The target is a DUF1508 domain-containing protein from Acidithiobacillus ferrivorans.

Target sequence: MHFSIKAIKAANKAAGQHFFDRSTMSFFQSRVCRKVTGHYFVTSERCRFDQSAKRTYTLRQVMDNGWISTVGDYGAYSTSRAAHAEAARLWDQDCLEIRQDEEADAGRWEAYTAA

Starting antibody Fv, with heavy (HC) and light (LC) chains each numbered sequentially: VH: EVQLVESGGGLIQPGGSLRLSCAASGLMSSEDYLSWVRQAPGKGLEWVSVIGPLDRIAYADSVKGRFTISRDNSKNTLYLQMNSLRAEDTAVYYCARSFGGLHSWGQGTLVTVSS VL: DIQMTQSPSSLSASVGDRVTITCQASQDVSNFVNWYQQKPGKAPKLLIYDADFLHTGVPSRFSGSGSGTDFTFTISSLQPEDIATYYCQQDGKAPFTFGQGTRLEIK

Predicted starting complex, target first:
């Protein structure tokens, strides 16, 4: 299940972090990439004092409480494609862990009801 | 709101060195833009240096090669190492955090360079 | 380096007057201009950032406008507590130069 950017922005505003405020986005020259993978998304930023600098890409996640945190290092990616590839890898791992937990819970439930 | 407190100012002879510190009350992030700004007695504001994300640094021409900005995010502290001090470096030195303009300012620390 | 030229250097006005201070950049700085207020013995305070955004807690009588090279700061109705020196600053390209300041006094 993938969040939408709209849902992420709403959750963040409700949490009170204000990560997407116009002033913050303007200052960092931030842009939000449209693609969301699970709860992972990508932003890009540009160095404020060197307008010739290339944009860098940062992998973000929305936490259960609505806060945005940085996954890995700020500006770690030179392309959005590379950042989205890492998002996909992490989401695949998250989904595998969820399935394994559900299988373990199902096994405990079956053992409980057999007793 | 972050509070900033400068320290390390004092009286020094020309050619001497001082290190200024700026302690932040909140967590410093590798995503922050942090500046030193100075003001000679009775004069206007002069920007000195900035450190931004990915430790990108810029200096005013008047201090290049003599001053070094740095930060230690684990200590929530911004530094300015000032070498080869001159009489014209006499000023109140402010640290400031950028988040749409220089949002938060310290109270300043006085550096006097005099024989 | 981008020069920021403020006008006037000093200004005297009456309570209730509309006050206008201008700032001209030597190169295009888009909307990356900030305005600060500084009272004697105090650190500067941010009033306006990115040309026209009012900083949190700043009274609505303060405003800013402009883009490119020509920027304007306005106090719509001067109050006694507005006695201060005002600075513009560009922060689009290092070094982040300040204007020379405008000293505002009440008649």
């Amino acid at each position: 299940m993938h969040f939408s950017i709209k849902a992420i922005k709403a959750a963040n505003k409700a949490a009170g972090q204000h990560f997407f405020d116009r002033s913050t986005m303007s200052f960092f020259q931030s842009r939000v990439c449209r693609k969301v993978t699970g709860h992972y998304f990508v932003t890009s930023e540009r160095c404020r004092f060197d307008q010739s600098a290339k944009r860098t890409y940062t992998l973000r996640q929305v936490m259960d409480n609505g806060w945005i945190s940085t996954v890995g290092d700020y500006g770690a990616y030179s392309t959005s494609r590379a950042a989205h590839a890492e998002a996909a890898r992490l989401w695949d791992q998250d989904c595998l862990e969820i399935r394994q937990d559900e299988e373990a819970d199902a096994g405990r439930w079956e053992a409980y009801t057999a007793a | 709101e972050v509070q900033l407190v400068e320290s390390g100012g004092g009286l020094i002879q020309p050619g001497g060195s001082l290190r200024l510190s700026c302690a932040a009350s909140g967590l410093m992030s590798s995503e922050d833009y942090l500046s030193w700004v100075r003001q000679a007695p009775g004069k206007g504001l002069e920007w000195v240096s900035v450190i931004g994300p990915l430790d990108r640094i810029a200096y005013a021409d008047s201090v290049k090669g003599r001053f070094t900005i740095s930060r230690d995010n684990s200590k929530n502290t911004l530094y300015l190492q000032m070498n080869s001090l001159r009489a014209e470096d006499t000023a109140v030195y402010y640290c400031a955090r950028s988040f749409g303009g220089l949002h938060s300012w310290g109270q300043g620390t006085l550096v006097t360079v005099s024989s | 380096d981008i020069q920021m030229t403020q006008s006037p250097s000093s200004l005297s006005a009456s309570v209730g007057d509309r006050v206008t201070i201008t700032c001209q950049a030597s190169q295009d700085v888009s909307n990356f201009v900030n305005w600060y207020q500084q009272k004697p013995g105090k650190a500067p305070k941010l009033l306006i950032y990115d040309a026209d955004f009012l900083h949190t807690g700043v009274p609505s009588r303060f405003s800013g406008s402009g883009s490119g090279t020509d920027f304007t700061f306005t106090i719509s109705s001067l109050q006694p507590e507005d006695i201060a020196t005002y600075y513009c600053q560009q922060d689009g390209k290092a070094p982040f130069t300040f204007g020379q300041g405008t000293r505002l006094e009440i008649k």

All structures and changes in binding described here are computer predictions, not laboratory measurements.

## Mutant 1

HC L54 in CDR-H2 rests against target Y74, and HC G100 in CDR-H3 grazes target F27. What does HC L54F/G100S do?

Result: The modelled interface deteriorates, and the starting design remains the running best. No reliable binding pose emerges. Both substitutions add bulk, so crowding is plausible, but neither can be singled out.

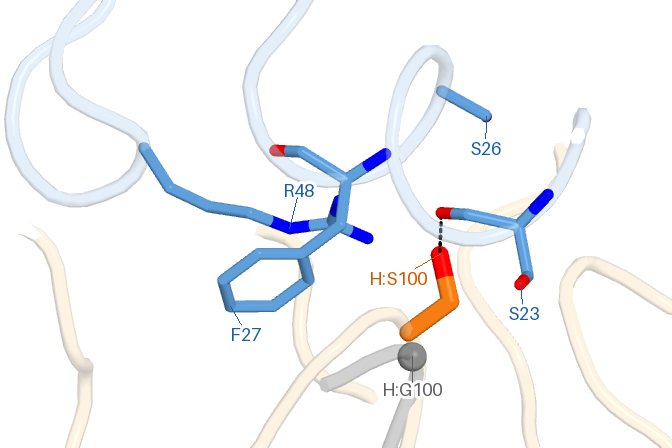
HC G100S near target S23, S26, F27 and R48, with the old side chain gray, the new one orange and target residues blue. The close-ups each come from a single predicted structure, whose polar contacts are dashed; the discussion ignores those that don't recur across predictions.

## Mutant 2

HC G101 in CDR-H3 has no stable target contact, while LC A94 in CDR-L3 touches target F49. How does HC G101P with LC A94W fare?

Result: The pair is predicted to be helpful and becomes the running best. The proline meets target S23, and the tryptophan lies against F49. A stiffer loop or a broader aromatic surface could explain the gain.

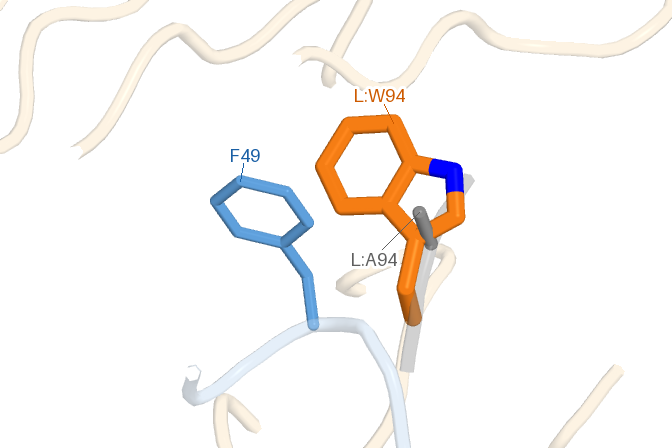
LC A94W beside target F49.

## Mutant 3

HC G52 in CDR-H2 brushes target F49, and HC P101 sits against target S23. What follows from HC G52N/P101T?

Result: The modelled interface deteriorates sharply, leaving no dependable pose, and neither substitution is kept. Position 52 may lack room for a side chain, though the threonine could also contribute.

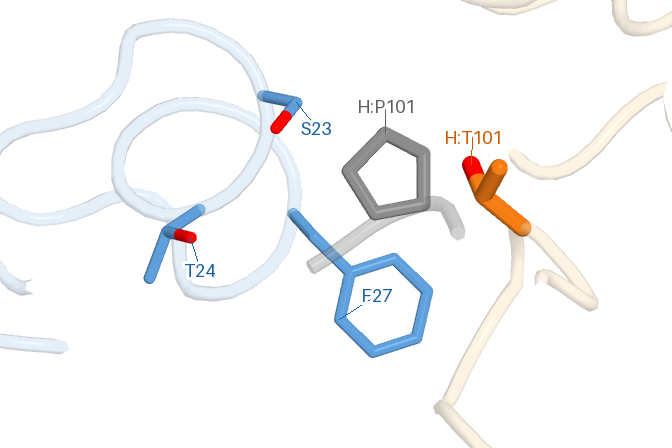
HC P101T, overlaid on the earlier pose, near target S23, T24 and F27.

## Mutant 4

HC P53 and L54 in CDR-H2 both lean on target Y74. What happens with HC P53G/L54G?

Result: This is predicted to be very harmful, and the running best stands. The antibody cannot be placed with confidence. Two glycines remove the nonpolar surface that meets the tyrosine ring and probably loosen the loop.

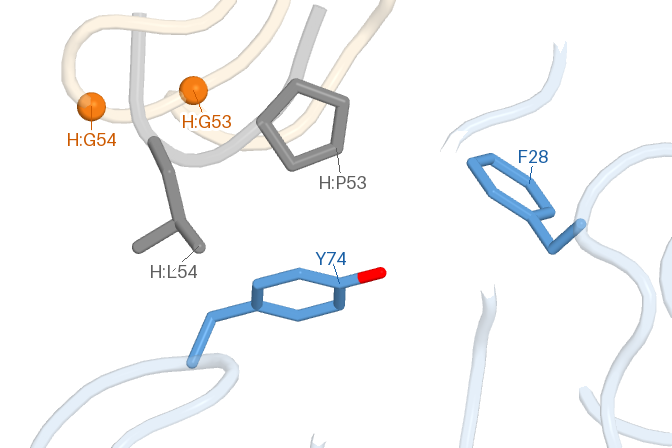
HC P53G/L54G, overlaid on the earlier pose, near target F28 and Y74.

## Mutant 5

LC N31 in CDR-L1 lies just within reach of target R22, and LC W94 covers target F49. Does LC N31R/W94A change anything?

Result: The mutant is predicted to be harmless but no better, so it is set aside. The new arginine puts a positive charge near target R22, while the alanine still touches F49. The tryptophan appears dispensable here, although the two substitutions could offset each other.

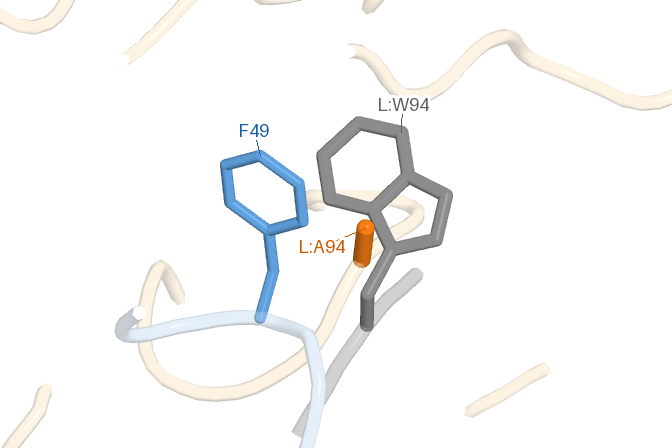
LC W94A beside target F49.

## Mutant 6

LC F32 in CDR-L1 packs against target R48. How does the interface respond to LC F32E?

Result: It deteriorates greatly in the model, with no trustworthy pose, and the phenylalanine stays. Glutamate might seem a natural partner for arginine, but an aromatic face probably suits this one better. R48 already pairs with LC D91, which a second acid nearby could repel.

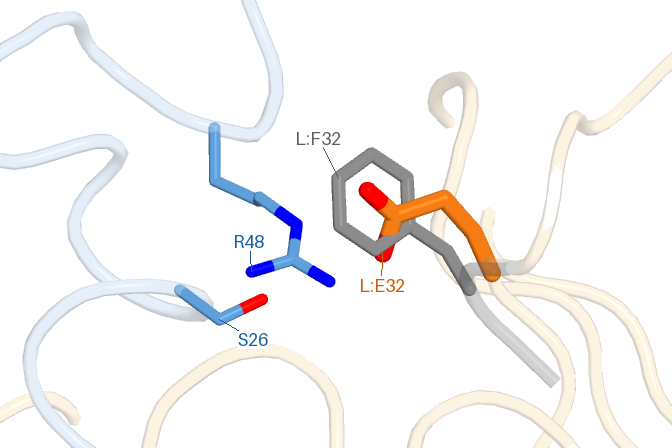
LC F32E, overlaid on the earlier pose, near target S26 and R48.

## Mutant 7

HC G100 skims target S23, T24, F27 and F28. LC D91 in CDR-L3 touches target F27 and holds R48 through a salt bridge and a backbone hydrogen bond. What is the effect of HC G100S with LC D91S?

Result: Severe harm is predicted, and both are discarded. No convincing pose forms. Serine cannot replace the aspartate's charge, and G100S, also present in mutant 1, may crowd the target helix. Their shares cannot be separated.

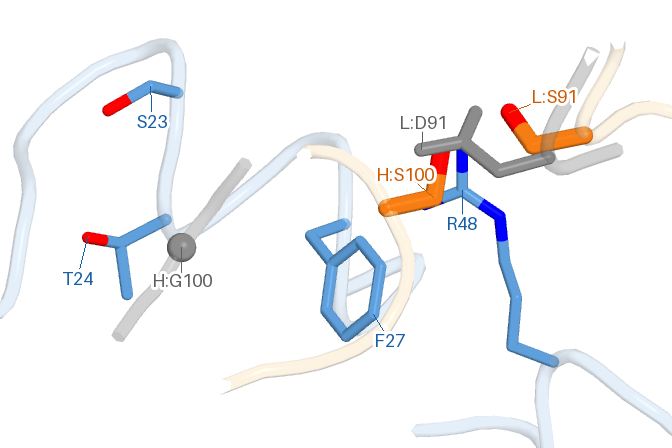
LC D91S and HC G100S, overlaid on the earlier pose, near target S23, T24, F27 and R48.

## Mutant 8

HC P101 contacts S23 in the target helix. What does HC P101N do on its own?

Result: The modelled interface holds steady, and the running best keeps its proline. Asparagine lightly touches target H18, D21, S23 and T24, while the HC G100 backbone gains a hydrogen bond to T24. Proline's rigidity therefore seems unnecessary, or the new bond compensates for it.

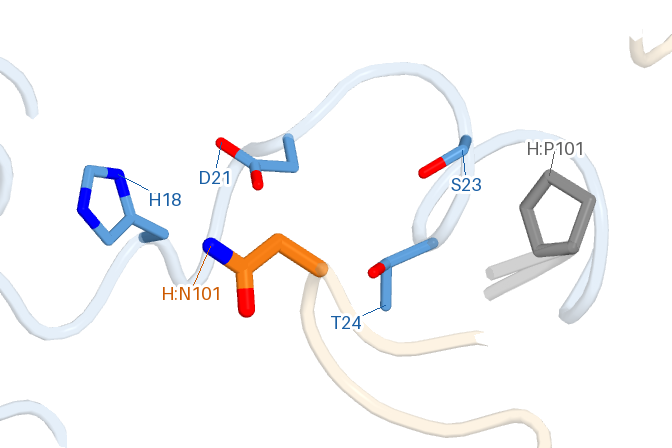
HC P101N near target H18, D21, S23 and T24, with the old binder overlaid on the new pose.

## Mutant 9

HC F99 in CDR-H3 only grazes target T24, and LC F53 in CDR-L2 rests on target R22. How does HC F99M with LC F53L compare?

Result: The modelled interface improves, making this the running best. The methionine has no stable target contact, but the leucine reaches both R22 and S23. LC D52 gains a salt bridge to target R22, and HC P101 meets target T24. Shedding two rigid rings may let the neighbouring loops settle closer.

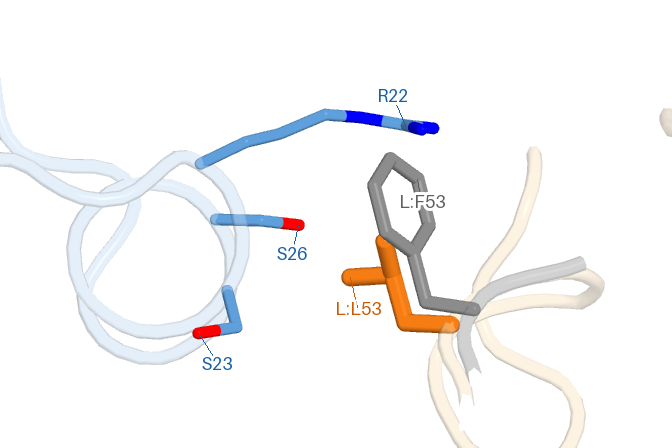
LC F53L near target R22, S23 and S26, with the old binder overlaid on the new pose.

## Mutant 10

HC A58 in CDR-H2 touches target F49, and LC L53 contacts target R22 and S23. What comes of HC A58L with LC L53F?

Result: The prediction is neutral, so neither is adopted. The leucine keeps the F49 contact, and the phenylalanine packs only on R22. HC M99 gains target T24, while HC Y33 loses target R48 and HC V50 loses F49. Contacts seem to be traded without net benefit.

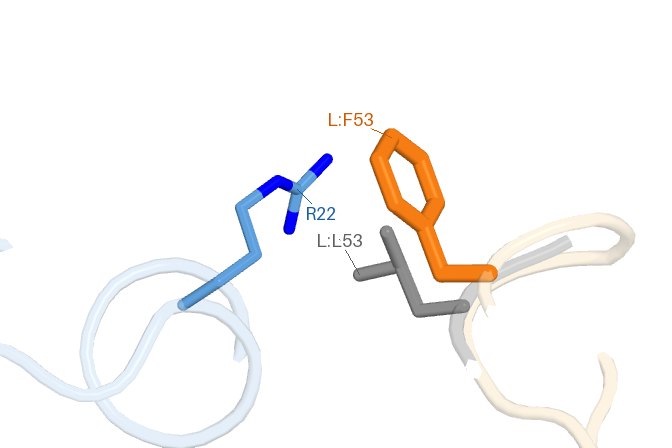
LC L53F beside target R22, with the old binder overlaid on the new pose.

## Mutant 11

HC L102 in CDR-H3 makes no lasting contact with the target. Does HC L102Y matter?

Result: It is predicted to be helpful and joins the running best. The tyrosine itself only brushes target H18. Elsewhere, HC Y33 and LC W94 gain target C47 and HC R56 gains target A53, while Y33 loses target R48 and HC V50 loses target F49. The benefit may come indirectly, from a shift in how the antibody sits.

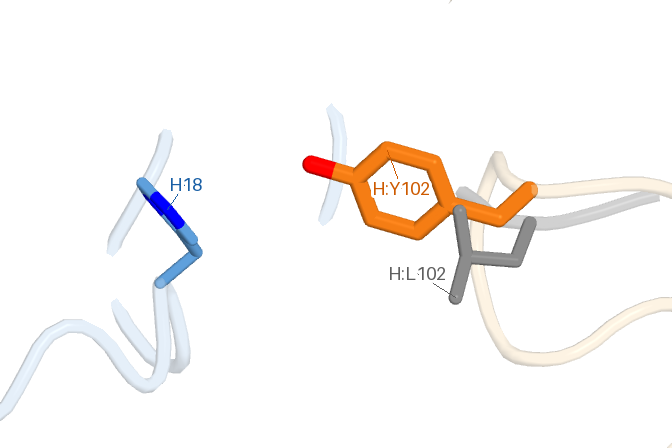
HC L102Y beside target H18.

## Mutant 12

HC M99 has no persistent target contact, while LC F96 in CDR-L3 presses against target F49. What about HC M99P with LC F96L?

Result: The modelled interface deteriorates markedly, and the pair is dropped. The proline reaches target F27 and the leucine still meets F49, but LC W94 loses target C47 and D50. A smaller, nonaromatic side chain may support the F49 loop less well, though the proline could share the blame.

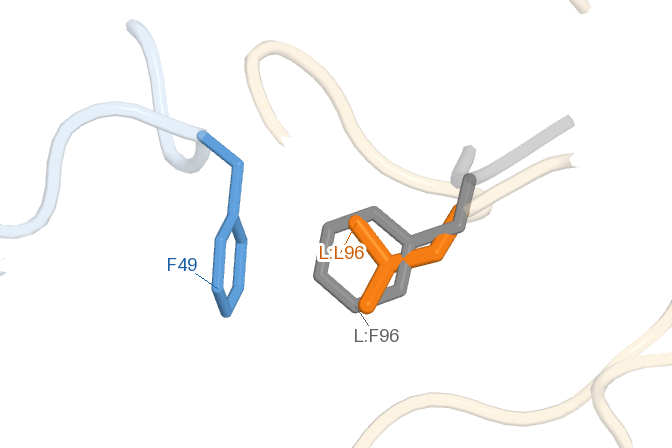
LC F96L beside target F49.

## Mutant 13

HC R56 in CDR-H2 lies against target C47 and A53 and forms a salt bridge with target D50. How does HC R56K perform?

Result: Despite keeping the charge, it is predicted to be very harmful, so arginine stays. Lysine touches C47 and F49 but loses A53 and the salt bridge. LC W94 also loses C47 and D50. Arginine's reach and flat, hydrogen-bonding tip probably hold this target loop in a way lysine cannot.

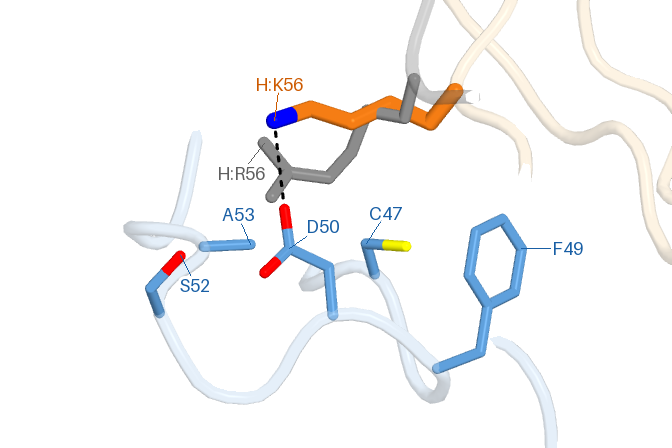
HC R56K near target C47, F49, D50, S52 and A53.

## Mutant 14

HC M99 still lacks a steady target partner, and LC F32 lies along target R48. What does HC M99P with LC F32Y bring?

Result: The modelled interface deteriorates, and the running best is unchanged. The proline touches target F27 and the tyrosine retains R48, but HC Y33 and LC W94 lose target C47. The added hydroxyl may fit poorly, although its effect is not isolated.

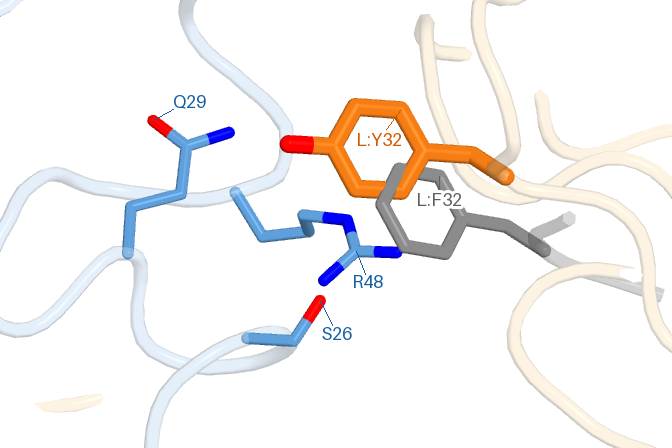
LC F32Y near target S26, Q29 and R48.

## Mutant 15

HC M99 remains without a firm target contact, and framework residue LC Y49 packs against target S23. What is the outcome of HC M99P with LC Y49D?

Result: The pair is predicted to be harmless, with no gain to carry forward. The proline contacts target F27 and F28, while the aspartate only skims S23. This hints that the light-chain substitutions drove the losses in mutants 12 and 14, though compensation here is possible.

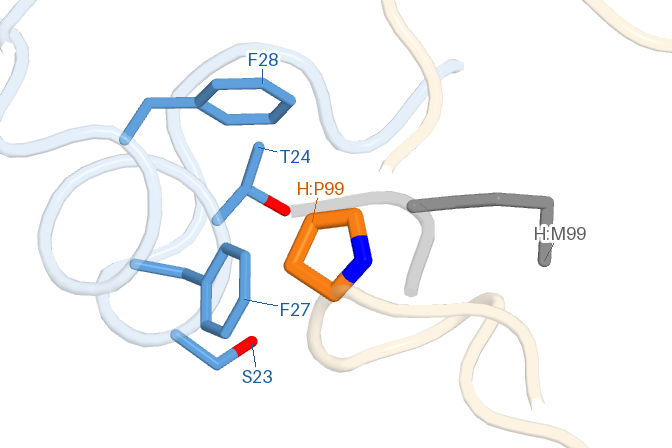
HC M99P near target S23, T24, F27 and F28, with the old binder overlaid on the new pose.

## The overall best

Mutant 11 is the best design, carrying HC F99M/G101P/L102Y and LC F53L/A94W. Its modelled interface is much better than the starting one and is predicted with moderate confidence.

Final sequence: VH: EVQLVESGGGLIQPGGSLRLSCAASGLMSSEDYLSWVRQAPGKGLEWVSVIGPLDRIAYADSVKGRFTISRDNSKNTLYLQMNSLRAEDTAVYYCARSMGPYHSWGQGTLVTVSS VL: DIQMTQSPSSLSASVGDRVTITCQASQDVSNFVNWYQQKPGKAPKLLIYDADLLHTGVPSRFSGSGSGTDFTFTISSLQPEDIATYYCQQDGKWPFTFGQGTRLEIK

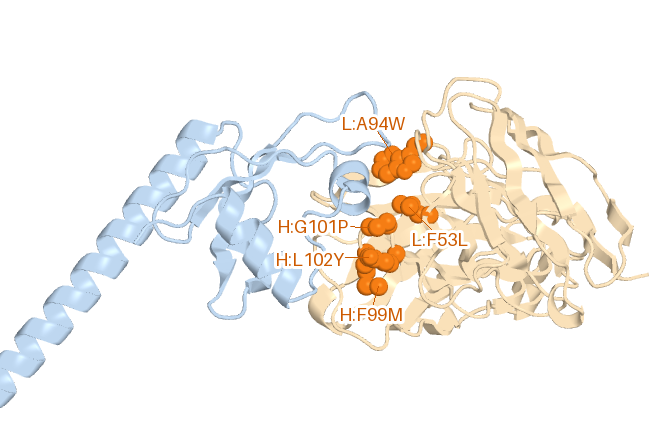
The final complex, with the target pale blue, the binder pale orange and side chains that differ from the start as orange spheres.

## What this target wants

The predictions favor a close grip on the target loop from C47 to A53. Single substitutions give the clearest evidence: phenylalanine rather than glutamate at LC 32 against R48, and arginine rather than lysine at HC 56 opposite D50. Paired substitutions also support aspartate at LC 91 for R48 and phenylalanine at LC 96 for F49. HC Y33 and LC W94 add aromatic packing, though the tryptophan may be replaceable.

At target Y74, the models favor nonpolar HC P53 and L54. Nearby, HC E31 pairs with target R60 and hydrogen-bonds to T70, but is never varied.

Along the target helix from S23 to F28, HC 99, HC 101 and LC 49 appear more tolerant, and tyrosine is favored over leucine at HC 102. Avoid stripping the side chains from HC 53 and 54, and be wary of replacing the glycines at HC 52 and 100. Around the R48 and F49 loop, even conservative substitutions can carry a large predicted cost.